Side-chain replacements in a minibinder against a Burkholderia lytic transglycosylase

A helical phenylalanine is the most distinctive residue of the site examined here, on a lytic transglycosylase domain-containing protein from the Burkholderia cepacia complex. All structures and binding outcomes below are computed predictions, and none is measured in an experiment.

Target sequence: MWIRFLSVWLTATFLVVQPRAALADCFDDAASFHHVNPVILRAIAIVESGGKTDATNRNSNGSVDYGMMQINSIHLPSLARYGIGKADLYNGCKSVYLGAWILRRSIDRYGNTWEAVGTYNSSTPVYRDRYAAKIKAMVNRLLTQGNGDQK

Starting binder, 88 residues: MPSGARIDEEALEELLMRIREISGLSAEEFRELVEAVEELEGTEFYDPESGTFSAAAVLDVLREFFRSRGVSDEEVFLAILKAMPPDQ

Computed backbone of the complex, before any changes:
């Protein structure tokens, strides 16, 4: 209510603090909200799309994976009830939040395990375990790089 | 440049109205929710110059509010996702 009544500073804030906050901030925020590991989310983004927000890939079952976290089209009907459409899946920060949400559901079902991480990609054991190994390797790479390049 | 970090006043109002619609809050309960969110104005999670709130802080307030009511975290999360600003 009272928020609307204070309007005019003389744009005395000459510093543009429109944060061009990196997508890195969204990984930390989404991980915190969904109680998942932010390094795992970064690893998923790299493995799924190379960090590209415009990625689109068709699966053999006719479904489509969209955006940086490769959110599957099977989610679109339920997302539509909240006004969330395909275009939102190409938004980098929304993609990260959705990916974290999917990962959280896997962890709730299978426990905090690499098996749960693998189910982000597939419930089929051979593909699940292969994917988990890819993510684990990427996590290790990111942790090694982060030690040498803090800022 | 977008991040999930900030929600402006208009987007926040739209978010809260969507949440009321989904959750079926009474008028009194909705006022309580709005008051809980408005408490962020006195904190580091609100920027009076831009009129924006931390998205993470808003999400935390909503999660806490609905936890006591038994509303699904999923329903709250999906409603909030729509309010996030687009990337540039």

Each design makes one or two replacements in the template, meaning the best binder so far. The starting binder is the first template, and it has no reliable placement on the target.

Once R18K is made in the binder's first helix, it is predicted to grip the target about as tightly as the template does. Lysine keeps the positive charge of arginine, and neither version docks clearly enough for contacts to be assigned.

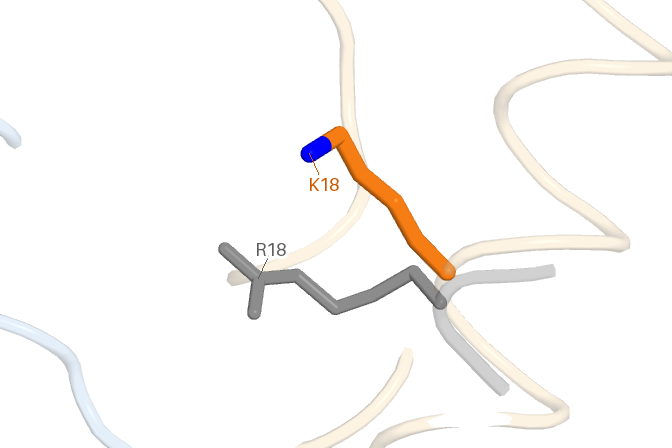
R18K, with the old binder laid onto the new pose, the old side chain gray and the new one orange; target residues, blue in close-ups, are too distant to be drawn here. Each close-up shows one of several predicted models, with close polar atoms joined by dashes; a bond that most other predictions lack is treated as absent in the text.

With M1S and P85Y, predicted binding is much like the template's. These replacements put a small polar residue at the N terminus and an aromatic ring in the C-terminal loop, but the binder's placement remains uncertain.

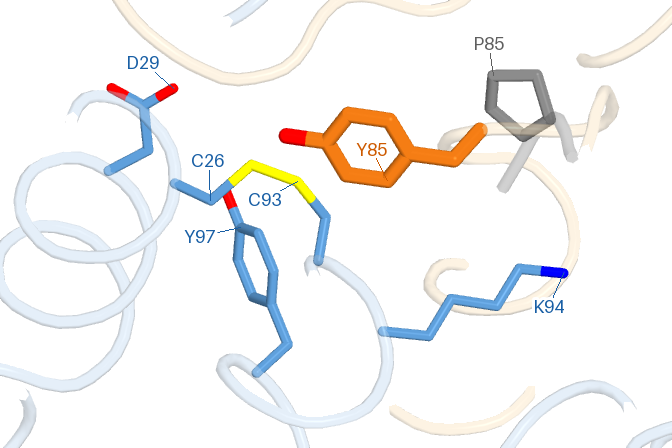
P85Y with target Cys26, Asp29, Cys93, Lys94 and Tyr97.

Carrying I22L, the binder is essentially unchanged in modelled binding. The replacement moves the branch point of a hydrophobic side chain in the first helix, and no defined interface appears.

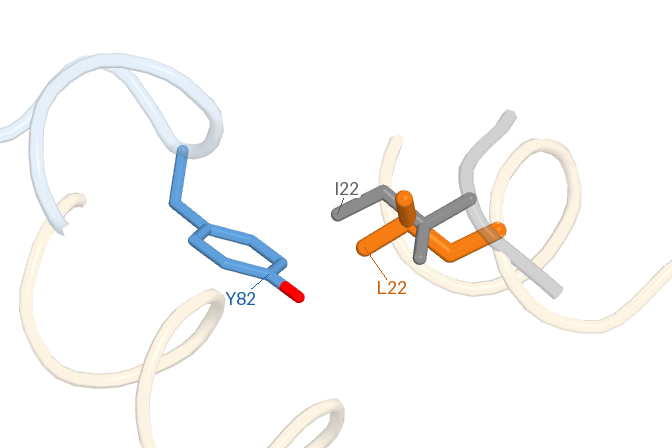
I22L with target Tyr82.

Carrying M1W, the design is expected to be a weaker binder than the template. A bulky indole replaces the flexible N-terminal methionine, but without a dependable pose, contacts cannot explain the loss.

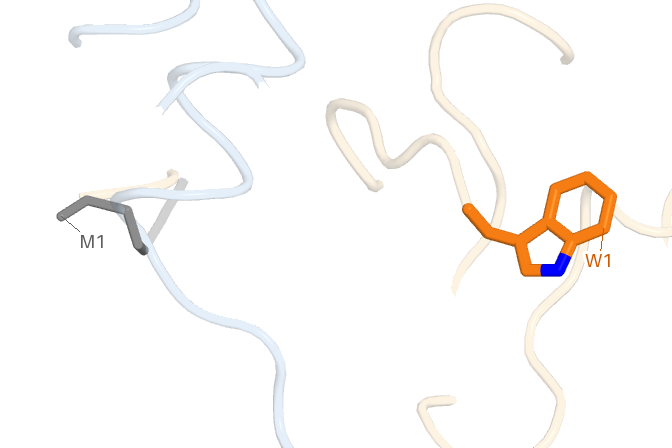
M1W, with the old binder laid onto the new pose and no target residue near enough to draw.

Once M84A is made, the binder is predicted to hold the target more loosely. Alanine removes most of a hydrophobic side chain from the C-terminal loop. Docking is unresolved on both sides of the change, so no particular lost contact can be blamed.

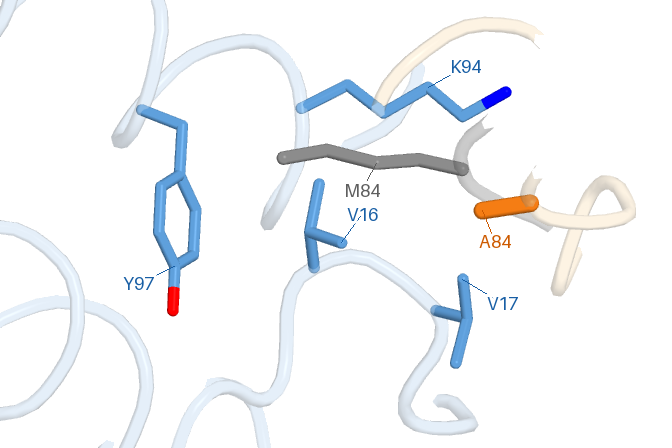
M84A with target Val16, Val17, Lys94 and Tyr97.

For R18Q with D87S, computed binding is about level with the template's. Neutral polar residues replace a positive charge in the first helix and a negative one in the C-terminal loop, and the binder still finds no settled position.

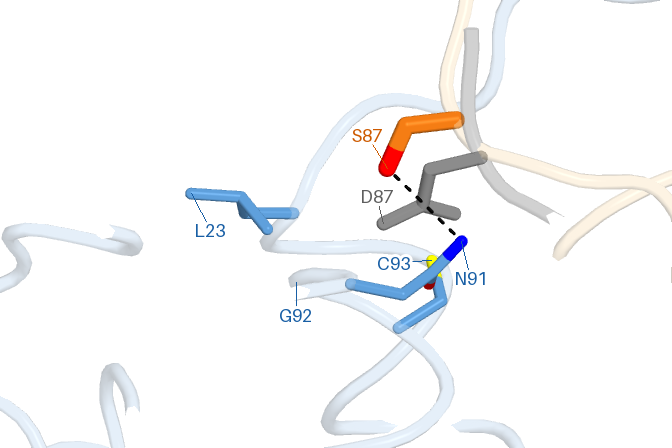
D87S with target Leu23, Asn91, Gly92 and Cys93.

Carrying M1P and M84W, the binder is impaired in predicted binding. Both terminal loops lose a methionine, one to rigid proline and the other to bulky tryptophan. No reliable contacts separate their effects, and the starting sequence remains the template.

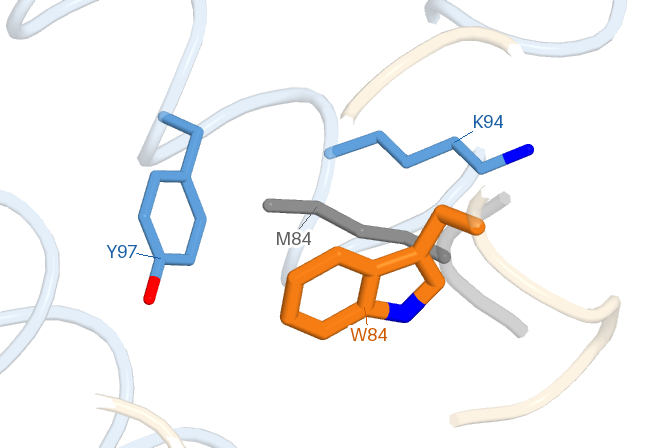
M84W with target Lys94 and Tyr97.

Carrying A56L and E75D, the design is expected to be a stronger binder than the template. It now adopts a defined pose. Leu56, in the binder's third helix, rests against target Ser32 and Phe33, while Asp75, in the fourth, lies against target Tyr82 and forms a hydrogen bond with it. Leucine plausibly covers the phenyl ring better than alanine could, and the shorter acid may hold its carboxylate more steadily by the tyrosine. Neither replacement can be credited alone, and both are carried forward.

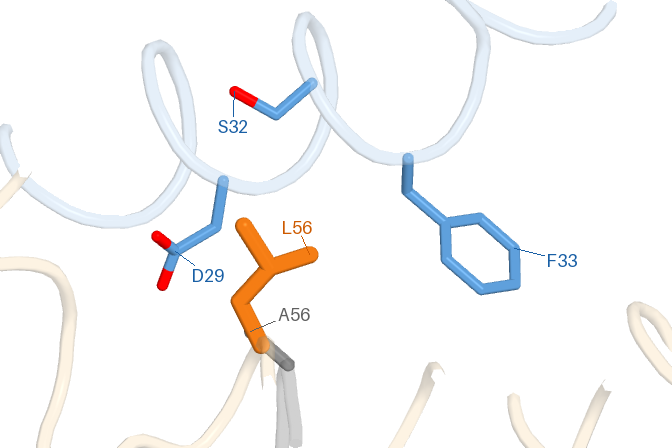
A56L with target Asp29, Ser32 and Phe33.

Once L12A is made, the binder is predicted to grip more tightly than the template. Neither leucine nor alanine at this first-helix position keeps a lasting contact with the target. The pose shifts, which suggests an indirect effect of the smaller side chain, although the contacts do not explain the gain. Ala12 joins the template.

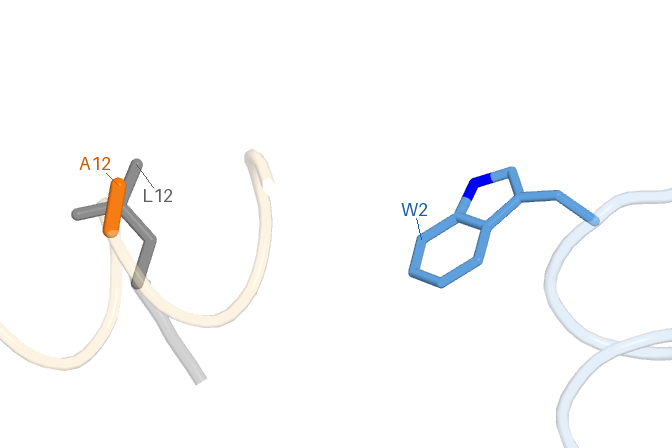
L12A with target Trp2.

With D87N, modelled binding is much the same as the template's. In the binder's C-terminal loop, Asp87 sits against target Asn91 and hydrogen-bonds to the backbone of Gly92, whereas Asn87 only grazes target Arg20 and Asn91. The pose shifts, and the backbone of binder Pro86 gains a hydrogen bond to target Asn91, which may offset the loss. The template keeps Asp87.

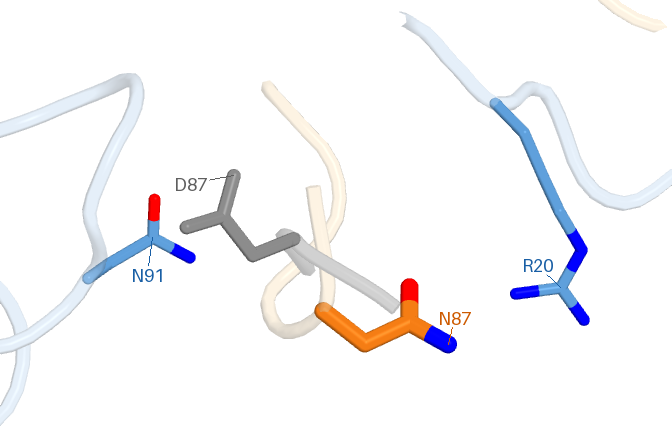
D87N with target Arg20 and Asn91, the old binder laid onto the new pose.

Carrying L56N and D87H, the binder is severely impaired in predicted binding. Asn56 meets target Asp29 and hydrogen-bonds to Ser32, but lacks leucine's contact with Phe33. His87 loses the bond to target Gly92 and only brushes Asn91. The binder also moves, bringing its Val34 against target Ile3. Since position 87 tolerates asparagine, lost hydrophobic cover on Phe33 is a plausible cause, though a penalty from histidine cannot be excluded. Neither replacement is kept.

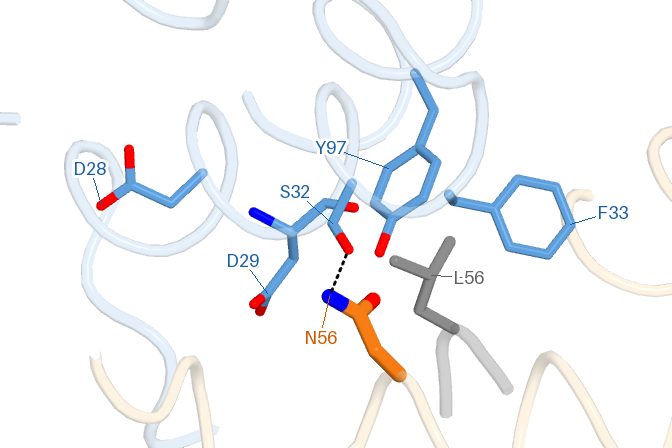
L56N with target Asp28, Asp29, Ser32, Phe33 and Tyr97.

Carrying L59I, the design is expected to be a far weaker binder than the template. Leu59, in the third helix, spans target Phe33 and Tyr97, while isoleucine reaches only Phe33. Binder Leu56 also loses target Ser32, and binder Ile80 loses Phe33. Leucine and isoleucine are the same size, so shape appears to matter: branching next to the backbone may shorten the reach and disturb neighbouring packing.

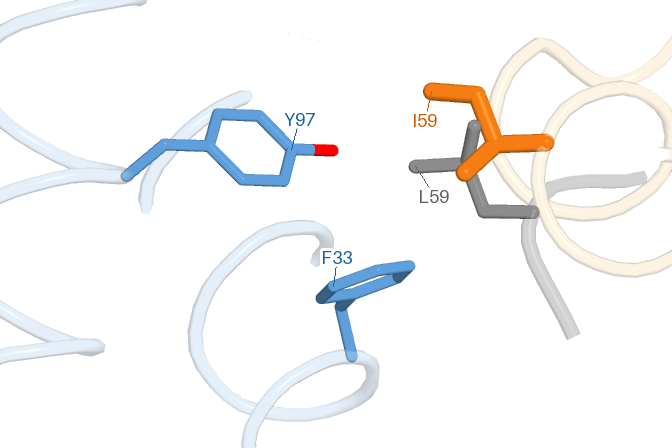
L59I with target Phe33 and Tyr97.

Once L59A is made, the binder is predicted to hold the target far more loosely. Alanine still meets target Phe33 but not Tyr97, the pose shifts, and binder Arg63 no longer lies against Phe33. Alanine and isoleucine share the loss of Tyr97, suggesting that this position needs to bridge both rings. The template retains Leu59.

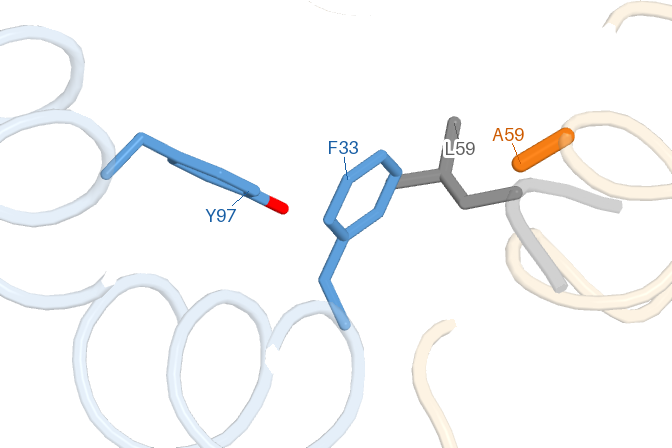
L59A with target Phe33 and Tyr97.

With A5V, computed binding is much tighter than the template's. In the binder's N-terminal loop, Ala5 touches target Asp25 and hydrogen-bonds through its own backbone to Asp29. Valine preserves both interactions and also reaches target Ala21 and Cys26. Its added methyl groups probably fill space that alanine leaves open, without displacing the backbone. Val5 is carried forward.

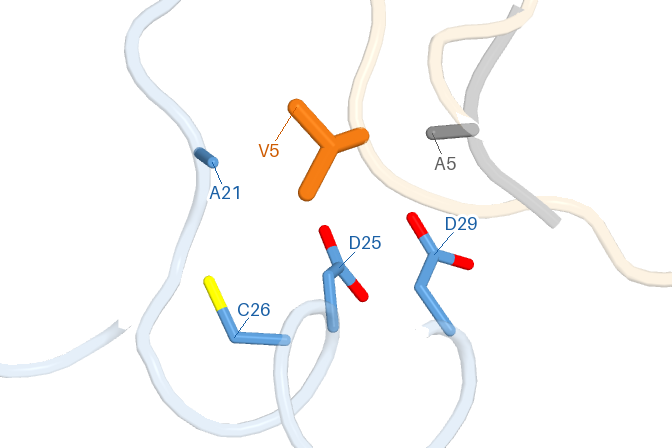
A5V with target Ala21, Asp25, Cys26 and Asp29.

Carrying R31E and I80R, the binder is greatly impaired in modelled binding and no longer docks reliably. In the template, Arg31 of the second helix has no persistent target contact, while Ile80 of the fourth lies against target Phe33. A charged arginine is likely a poor partner for that hydrophobic patch, although the charge reversal at position 31 may contribute. Both replacements are dropped.

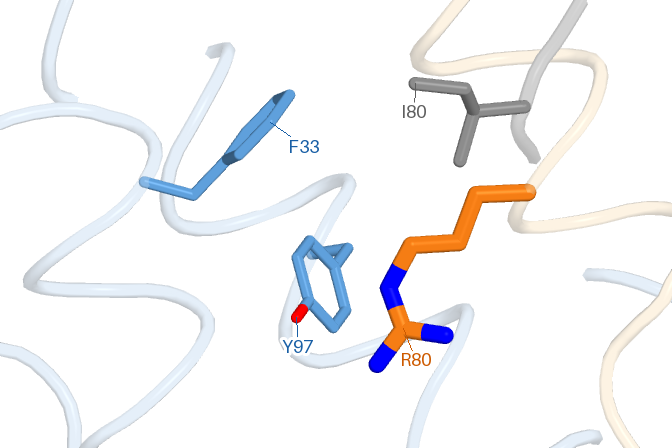
I80R with target Phe33 and Tyr97, the variant laid onto the earlier design's pose.

Carrying D8S and L59Y, the design is expected to be a stronger binder than the template. Tyr59 contacts both target Phe33 and Tyr97, as leucine does. Ser8, in the binder's first strand, gives up aspartate's hydrogen bond to target Gln18, and the backbone of binder Met84 loses its bond to target Lys94. A broad aromatic face against the two target rings may outweigh these losses, but its effect is not isolated from that of serine. Both replacements enter the template.

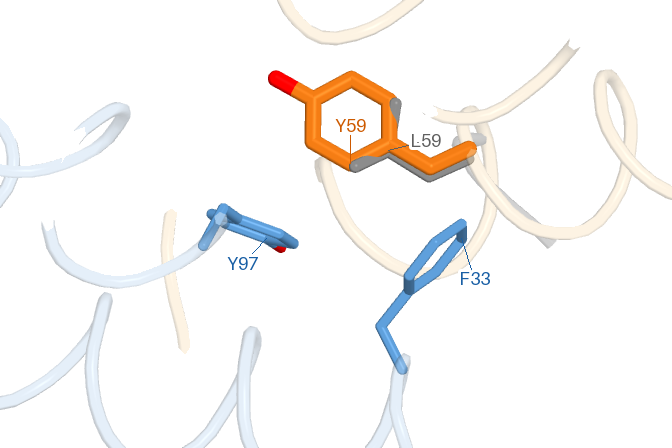
L59Y with target Phe33 and Tyr97.

Once D60Q and A79F are made, the binder is predicted to grip about as tightly as the template. In the third helix, Asp60 skims target Phe33, and Gln60 stays similarly peripheral to Ser32 and Phe33. In the fourth, Phe79 lies against target Tyr82, as alanine already does. Binder Arg6 and Met84 gain contacts with target Pro19 and Cys93, respectively, with no evident net benefit, and the template stands.

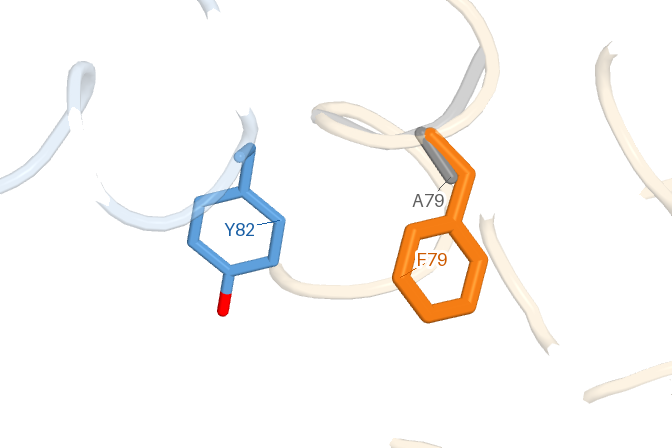
A79F with target Tyr82.

For D60Q with D87N, computed binding is about equal to the template's. Gln60 again makes only glancing contact with target Ser32 and Phe33. Asn87 loses aspartate's hydrogen bonds to the backbone of target Gly92 and Cys93 and scarcely reaches Asn91. Those bonds apparently add little, perhaps because water competes for them at the end of the chain. Neither replacement is adopted.

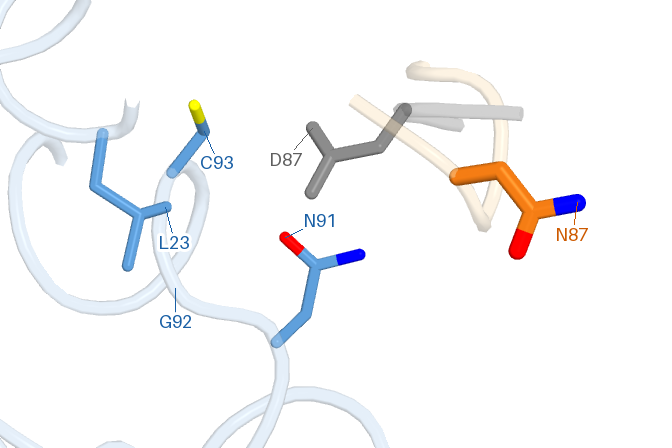
D87N with target Leu23, Asn91, Gly92 and Cys93.

Carrying V5L, the binder is impaired in predicted binding relative to the template. Leucine keeps valine's contacts with target Ala21, Asp25 and Cys26, as well as the backbone hydrogen bond to Asp29. It also presses against Asp29, while binder Leu56 loses its own contact with that residue. The longer side chain may crowd a space that valine already fills, and Val5 stays.

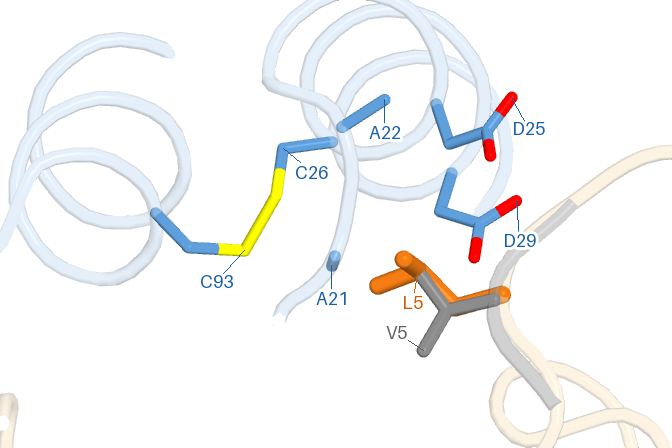
V5L with target Ala21, Ala22, Asp25, Cys26, Asp29 and Cys93, the old binder laid onto the new pose.

The best design overall carries A5V, D8S, L12A, A56L, L59Y and E75D. It is predicted to bind far better than the starting binder, through a confidently modelled interface.

Final sequence: MPSGVRISEEAAEELLMRIREISGLSAEEFRELVEAVEELEGTEFYDPESGTFSALAVYDVLREFFRSRGVSDEDVFLAILKAMPPDQ

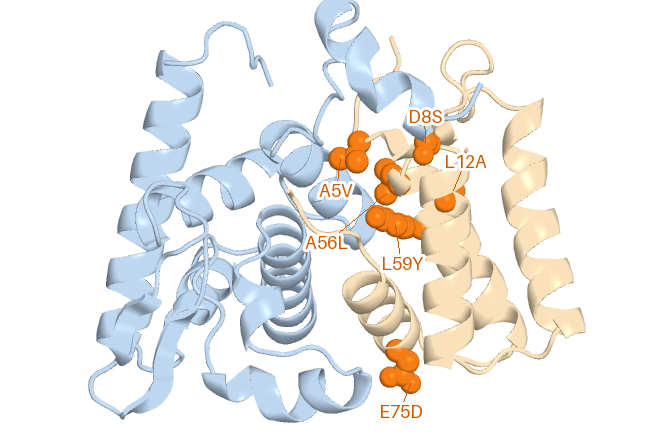
The whole final complex, with the target pale blue, the binder pale orange and the side chains that differ from the start as orange spheres.

The predictions favor a binder that covers the target's aromatic residues with closely fitted hydrophobic side chains. Target Phe33 is central, surrounded by binder Leu56, Tyr59, Arg63, Phe77 and Ile80, with Arg63 also hydrogen-bonding to its backbone. Position 59 appears to need a side chain that also reaches target Tyr97, as leucine and tyrosine do. Phe77, never varied, extends this core to target His34, Tyr97, Leu98 and Trp101, and binder Leu81 and Met84 add packing around target Lys94. Target Tyr82 is met by binder Leu78, Ala79 and a hydrogen bond from Asp75. At binder position 5, valine fits against target Ala21, Asp25 and Cys26 and is favored over both alanine and leucine, while at position 12 alanine is favored despite having no steady target contact.

The predictions disfavor isoleucine or alanine at binder position 59 and, on the evidence of paired replacements only, polar or charged residues at positions 56 and 80. They show little to gain from enlarging positions 60 and 79, and little dependence on the hydrogen bonds of binder Asp87.